The binder covered a largely helical surface of a DUF7344 domain-containing protein from Halosimplex. That surface ran from a patch rich in acidic side chains along a helix bearing polar residues, arginines and a tryptophan. The binder was a nanobody of 121 residues, numbered sequentially rather than by an antibody scheme. Nothing was measured in a laboratory: every structure and every outcome was computed.

Target sequence: MTVDDEDELDTAFELLADRRRRAVVEFLRAAPRGALELPALVDAVATECEADPDALASSLHHRHLPKLDDAGVVEFDREEGVVSYDSHPLVERCLDVAQSYRSDQWMHRSSKSD

Starting binder sequence: EVQLVESGGGLVQPGGSLRLSCAASGRTFNTRMLGWFRQAPGKGRELVASITRRIGSTYYPDSVEGRFTISRDNAKRMVYLQMNSLRAEDTAVYYCAAEVVLEDGSLEDYWGQGTQVTVSS

A model of the two together, with the target as the first chain:
């Protein structure tokens, strides 16, 4: 393992420490051709995160999407208003672990009710 | 309140396939996860597939990975489990389940009555 591997880990964990950024990546990678128009992405993420759509639109545009774009996880085409997912193996593996964790918690809670 | 009704269980030979269906009704708006659990006689209940309702992210334990596929159709309020390459150890009662976020932020699980799957020669 190299120093560059540790920098990639730091970047991935920072990017994924925010629920809204996780939802952005998940919705994009599930979308046809890995892309969504910004209004559709805002609506989907606002519903998932129970956030005010207007406030979310502002924070996605000015903070979250630029951060994901700078890291090479998404491409934000401001002129067309489209956000697309750039395949990122480390981010994908981290999100898979997150889903495994959520499912384990559900199973653990459900088995206790018996 | 969410109601879940499973169908598609039955008797199948080893190596065979079955597709389970689950119809959801009631107040399904706040469902966070949908899934399939199974319980064999004398064993605890185990999760065999889950899917997040809005995003569609899936999870499978190692025992069924590559053989089972969960899917959902939110418009029809349906959840499916495609089971391929069935083995005797897959014999169990299969339950559809929904994890729902209540108004106070707490989580509540809803369960179907279960459908029997028997894998035997």
């Amino acid at each position: 393992m190299t120093v560059d591997d540790e920098d990639e880990l730091d970047t991935a964990f920072e990017l994924l420490a925010d629920r809204r950024r996780r939802a952005v990546v998940e919705f994009l990678r599930a979308a046809p051709r890995g892309a969504l128009e910004l209004p559709a992405l805002v609506d989907a993420v606002a519903t998932e995160c129970e956030a005010d759509p207007d406030a979310l639109a502002s924070s996605l545009h000015h903070r979250h999407l630029p951060k994901l774009d700078d890291a090479g996880v998404v491409e934000f085409d401001r002129e067309e208003g489209v956000v697309s997912y750039d395949s990122h193996p480390l981010v994908e593996r981290c999100l898979d672990v997150a889903q495994s964790y959520r499912s384990d918690q559900w199973m653990h809670r459900s088995s206790k009710s018996d | 309140e969410v109601q879940l009704v499973e169908s598609g269980g039955g008797l199948v030979q080893p190596g065979g396939s079955l597709r389970l269906s689950c119809a959801a009704s009631g107040r399904t708006f706040n469902t966070r996860m949908l899934g399939w659990f199974r319980q064999a006689p004398g064993k605890g209940r185990e999760l065999v597939a889950s899917i997040t309702r809005r995003i569609g992210s899936t999870y499978y334990p190692d025992s069924v990975e590559g053989r089972f596929t969960i899917s959902r159709d939110n418009a029809k309020r349906m959840v499916y489990l495609q089971m391929n390459s069935l083995r005797a150890e897959d014999t169990a009662v299969y339950y559809c389940a929904a994890e729902v976020v209540l108004e106070d932020g707490s989580l509540e699980d809803y369960w179907g009555q279960g459908t029997q799957v028997t894998v035997s020669s």

At the start, the binder's M33, F37, L47, S50, A97, E99 and D109 gathered around the target's W106, while its E99 and D109 formed salt bridges with the target's R109. In CDR2, the binder's R54 and I55 lay against the target's E26, F27, T47 and E48. Each variant was compared with the parent sequence, meaning the best design up to that point. All substitutions were in the binder.

The complex between the target and the T52R+Y59D variant was predicted to hold together far more tightly than the starting complex. In CDR2, T52 had only grazed the target's Q99 and R102. Arginine lay against both and formed salt bridges with the target's E26 and E48, perhaps outweighing the like charge of R102. D59 kept the tyrosine's contacts with the target's S100 and S103 and added a hydrogen bond to S100. The credit could not be divided, and both substitutions entered the parent sequence.

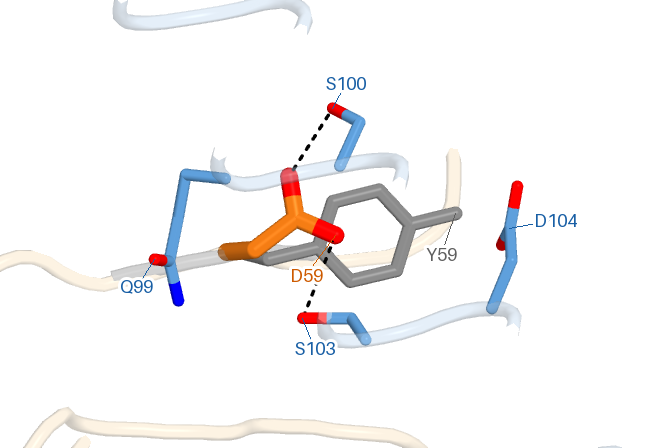
Y59D beside the target's Q99, S100, S103 and D104, with the old side chain gray, the new one orange and the target's residues blue. The close-ups each come from a single predicted structure, whose polar contacts are dashed; the text counts only contacts that most of the models share.

Predicted affinity after G35R+L107F stood far below that of the parent sequence, and no reliable complex emerged. G35 in CDR1 had sat at the edge of the target's W106, and L107 in CDR3 had rested on the target's R109. An arginine may not have fitted where glycine had no side chain, but either substitution could have contributed.

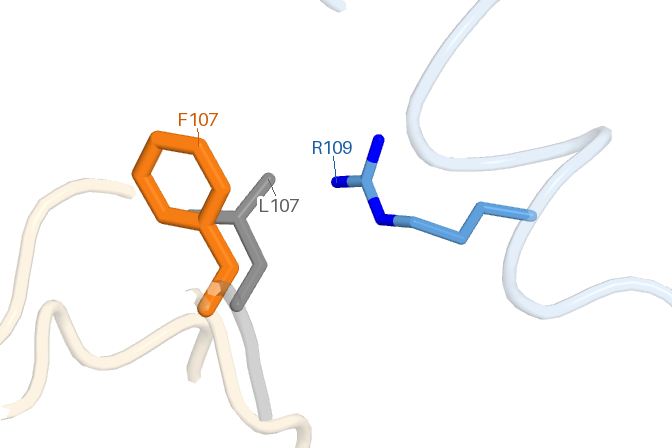
L107F, laid onto the parent's pose, beside the target's R109.

S57R was worth a look, because it improved predicted binding. The CDR2 serine had scarcely reached the target's Q99. Arginine stretched across the target's E26, R29, L95 and Q99 and formed salt bridges with E26, E92 and D96. Its long side chain ends in a broad, positive guanidinium group, which presumably suited this acidic cluster despite the nearby R29. S57R joined the parent sequence.

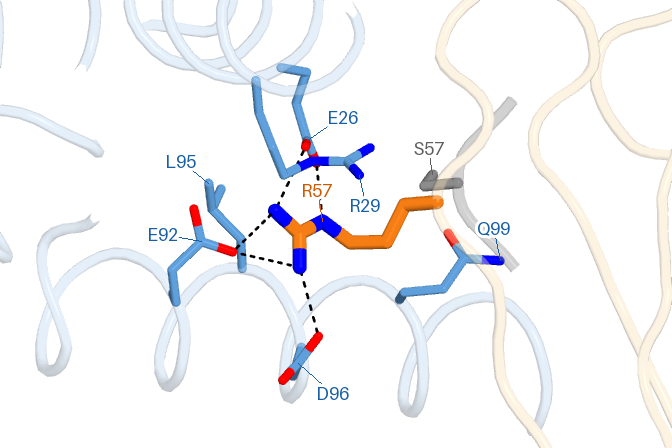
S57R among the target's E26, R29, E92, L95, D96 and Q99.

Binding under G56R+A97N was predicted to be severely impaired, with no dependable placement of the binder. G56 in CDR2 had been just within reach of the target's R29, and A97 in CDR3 had lain against the target's W106. Repulsion from R29 and a larger, polar group crowding the tryptophan were both plausible causes.

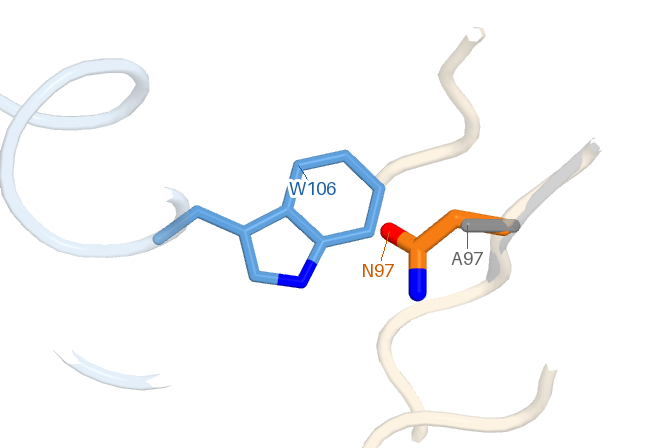
A97N, laid onto the parent's pose, beside the target's W106.

The binder with G35A+D109N was expected to bind much less avidly than the parent sequence. Its position on the target was uncertain, so only the old contacts offered clues. The binder's D109, in CDR3, had hydrogen-bonded to the target's W106 and S110 and paired with its R109. Asparagine removed the charge needed for that pairing, while alanine at position 35 added a methyl group near W106.

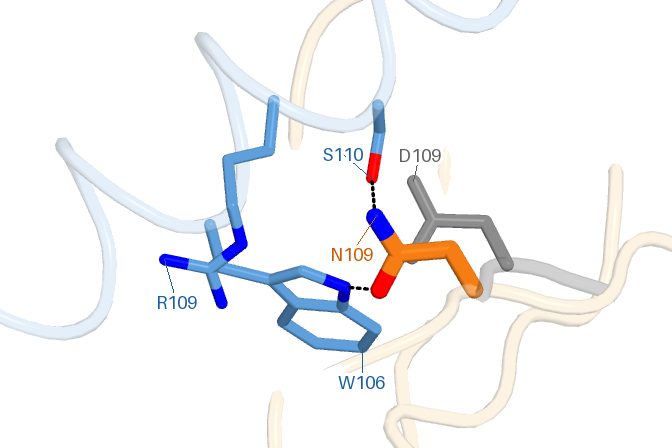
D109N beside the target's W106, R109 and S110.

Relative to the parent sequence, R52L+R57Q made a poorer predicted binder. L52 still touched the target's Q99 and R102 but lost the salt bridge to E48. Q57 hydrogen-bonded to the target's D96 and the backbone of L95, yet gave up all of the arginine's salt bridges. Neutral contacts apparently did not make up for the paired charges.

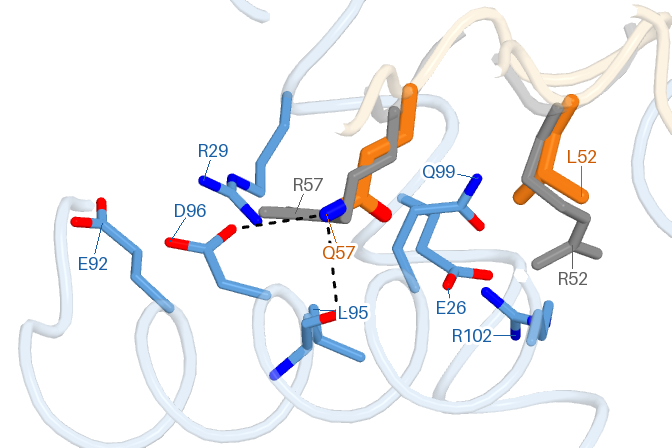
R57Q and R52L with the target's E26, R29, E92, L95, D96, Q99 and R102.

The complex with the R54K variant was predicted to be looser than the parent's. R54 had come to lie against the target's F27 and T47 and to form a salt bridge with E48. Lysine kept only the F27 contact. Because the charge was unchanged, arginine's reach and flat tip probably mattered here.

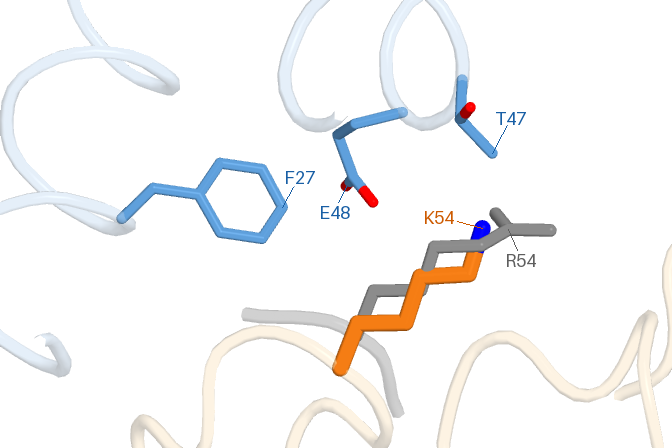
R54K beside the target's F27, T47 and E48.

Computed affinity after M33L fell well below that of the parent sequence. The CDR1 methionine had touched both R102 and W106 of the target. Leucine reached only W106, and the binder's D109 stopped packing against that ring. Although both side chains are hydrophobic, the shorter, branched leucine seemed unable to span the gap that flexible methionine had filled.

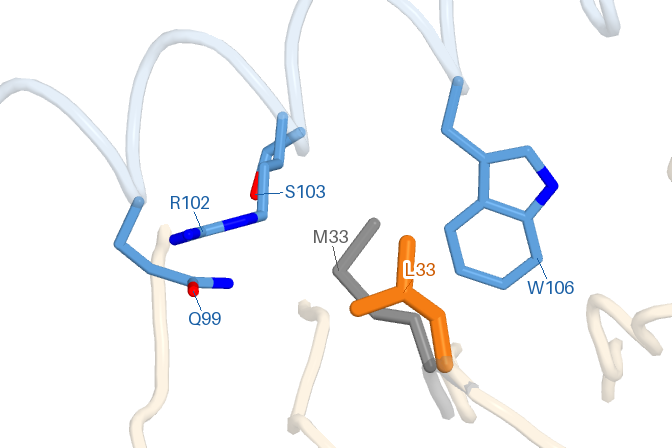
M33L with the target's Q99, R102, S103 and W106.

G35A on its own deserved a look, because it impaired predicted binding. The new methyl group pressed against the target's W106, while the binder's framework residue L47 lost contact with that ring. This suggested that glycine had left room the tryptophan needed. The loss was milder than with G35A+D109N, implying that D109N had added a cost of its own.

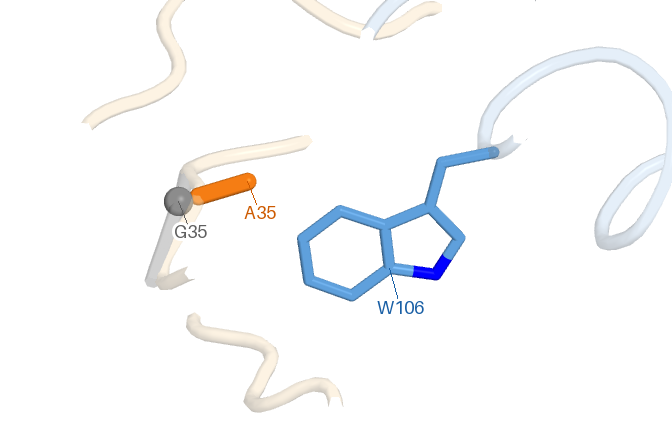
G35A beside the target's W106.

Predicted binding under R54H was greatly impaired. Histidine kept the contacts with the target's F27 and T47 but, being shorter and mostly neutral, made no salt bridge with E48. The binder's R57 also lost its bridge to the target's E92, and its S50 lost a hydrogen bond to the target's Q99. Both lysine and histidine had thus given up E48, and the wider disturbance of CDR2 may explain why histidine cost more.

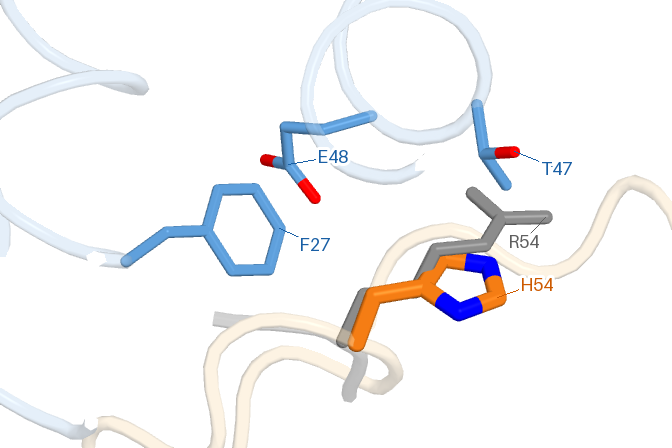
R54H beside the target's F27, T47 and E48.

The binder with L34N+R57T+L107F was expected to bind less avidly than the parent sequence. Position 34 in CDR1 remained at the fringe of the target's W106, and F107 rested on the target's R109 as leucine had. T57 touched only the target's Q99, making its lost salt bridges the likeliest cause, although the binder's D109 also lost its bridge to R109. That a complex formed with F107 hinted that G35R had been the greater problem in G35R+L107F.

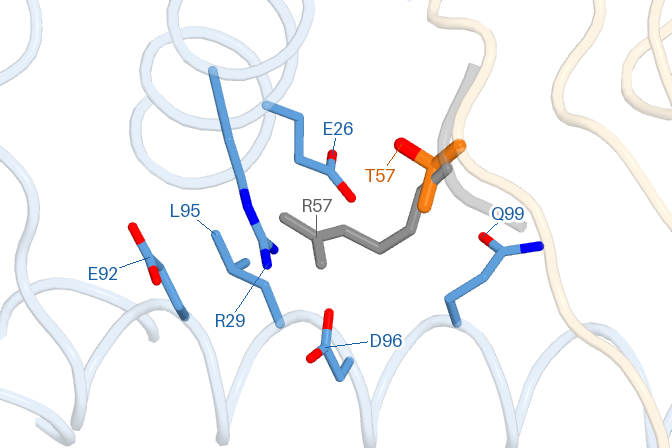
R57T with the target's E26, R29, E92, L95, D96 and Q99.

Compared with the parent sequence, D59A made a roughly equivalent binder in the prediction. Aspartate had touched the target's Q99, S100 and S103, by this stage hydrogen-bonding to S103, whereas alanine touched only Q99. Those extra contacts seemed to add little, which pointed to T52R as the source of the earlier gain, though removing the tyrosine might also have helped. The parent sequence kept D59.

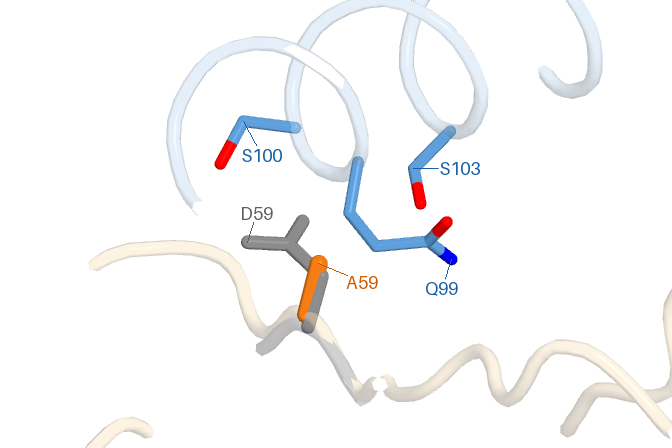
D59A beside the target's Q99, S100 and S103.

The complex with the R52L+R57K+D59S variant was predicted to be far weaker than the parent's. L52 again lacked the bridge to the target's E48, and S59 touched only Q99, like the tolerated alanine. K57 kept salt bridges with the target's E26 and D96 but missed E92 and L95. The contacts did not explain why this combination lost more ground than R52L+R57Q.

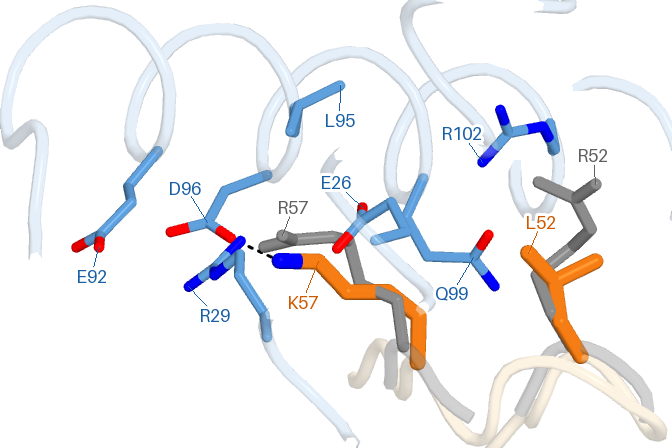
R57K and R52L with the target's E26, R29, E92, L95, D96, Q99 and R102.

Modelled affinity after R54N+A98F+D109E stood far below that of the parent sequence, and the binder found no convincing pose. The variant removed the arginine paired with the target's E48, put a bulky ring at a CDR3 position bordering the target's W106, and lengthened the aspartate that had bonded to W106, R109 and S110. Any of these could have been responsible.

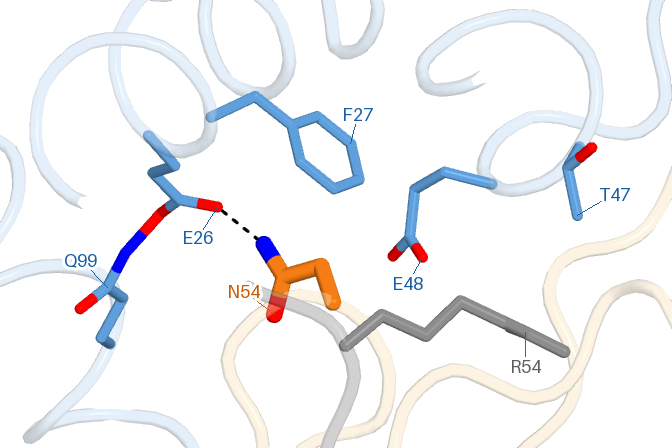
R54N with the target's E26, F27, T47, E48 and Q99.

N30S+R57N merited a look, because it weakened predicted binding. Position 30 in CDR1 made no lasting contact with the target before or after. N57 hydrogen-bonded to the target's Q99 but engaged none of the acidic residues, so the missing arginine was the more probable cause.

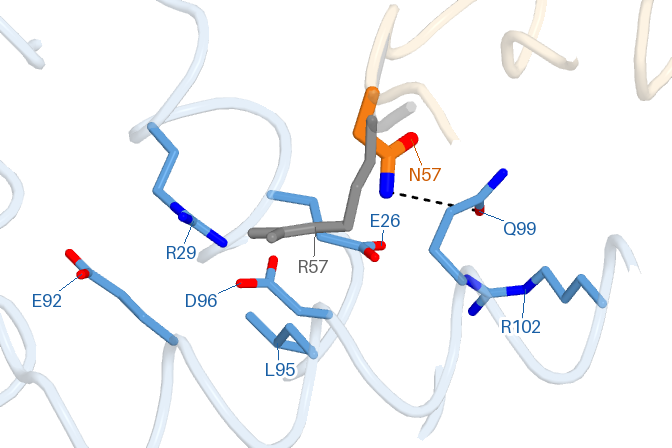
R57N with the target's E26, R29, E92, L95, D96, Q99 and R102.

Binding under D59E+A97L was computed to be badly impaired, and no trustworthy arrangement was found. Glutamate lengthened the side chain facing the target's Q99, S100 and S103, while leucine added bulk where alanine had met W106. Both variants that enlarged position 97 had now failed to dock reliably, suggesting tight space there, although neither changed that position alone.

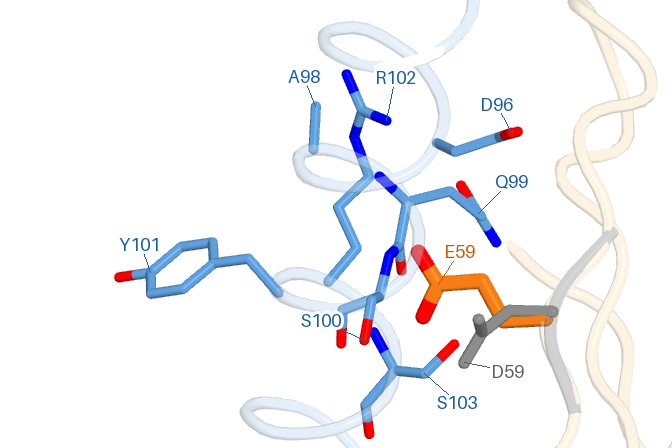
D59E, laid onto the parent's pose, beside the target's D96 and its stretch from A98 to S103.

The binder with R57L was expected to bind far less avidly than the parent sequence. Leucine touched the target's E26 and Q99 but could form no salt bridges, and the binder's S50 lost its hydrogen bond to Q99. A hydrophobic side chain appeared to be a poor match for this charged patch, and here no other substitution could share the blame.

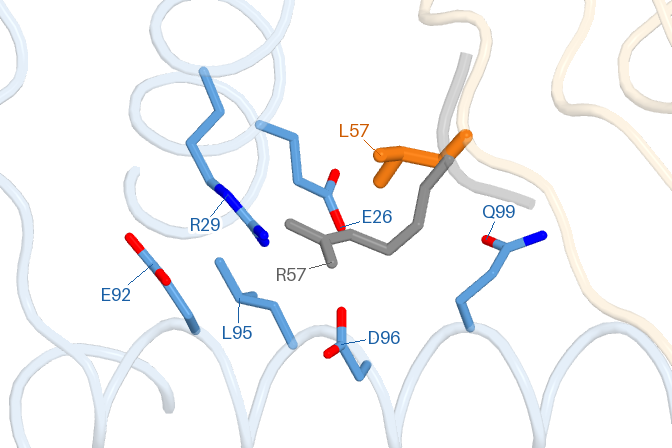
R57L with the target's E26, R29, E92, L95, D96 and Q99.

Relative to the parent sequence, S50T+V100T+V101K made a better predicted binder. In CDR2, T50 kept the serine's hydrogen bonds to the target's Q99 and S103 and added packing against S103 and W106. In CDR3, neither valine had steadily touched the target. T100 remained clear of it, but K101 formed a salt bridge with the target's E50. The packing, the new charge pair or both may have helped, and all three substitutions were kept.

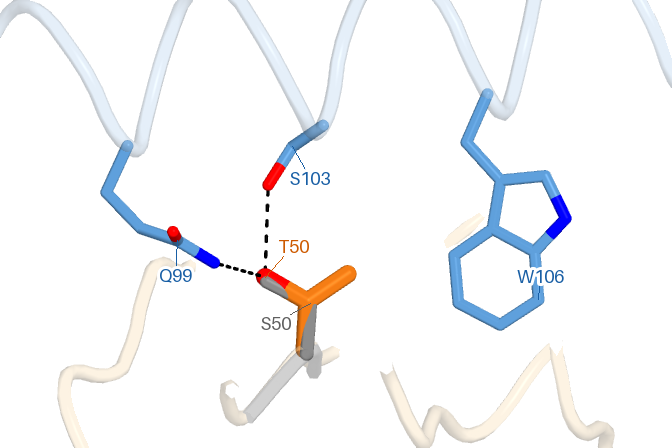
S50T beside the target's Q99, S103 and W106.

The best design overall therefore carried S50T+T52R+S57R+Y59D+V100T+V101K. It was predicted to bind far better than the starting binder, with a confidently modelled interface.

Final binder sequence: EVQLVESGGGLVQPGGSLRLSCAASGRTFNTRMLGWFRQAPGKGRELVATIRRRIGRTDYPDSVEGRFTISRDNAKRMVYLQMNSLRAEDTAVYYCAAETKLEDGSLEDYWGQGTQVTVSS

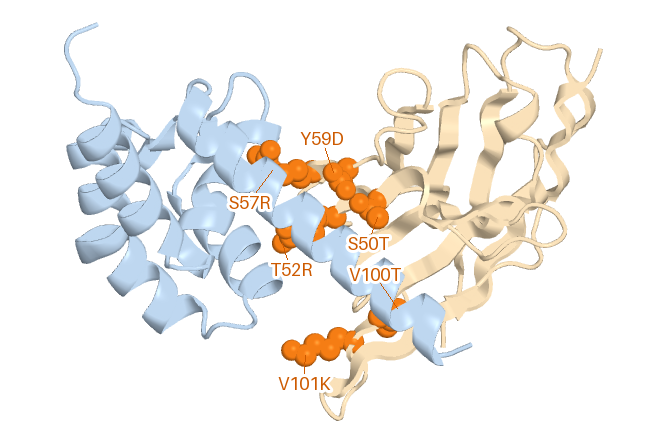
The whole final complex, with the target pale blue, the binder pale orange and the side chains that differ from the start as orange spheres.

Against the target's acidic patch, the predictions favored arginines in CDR2. The binder's R57 served the target's E26, E92 and D96, and its R52 and R54 paired with E48. The evidence was strongest at positions 54 and 57, where single substitutions isolated the effect. Every replacement of these arginines came with weaker predicted binding, even when lysine preserved the charge.

Around the target's W106, the predictions favored a close fit: flexible methionine at binder position 33, glycine at 35 and probably alanine at 97. They also leaned toward aspartate at 109, bonding to the target's W106 and S110. Threonine at 50 and lysine at 101, the latter facing the target's E50, were supported only as part of a group, while position 59 accepted either aspartate or alanine. The changes to avoid, by these predictions, were trading away the CDR2 arginines, putting leucine at 33 or 57, and crowding the tryptophan from position 35 or, less certainly, 97.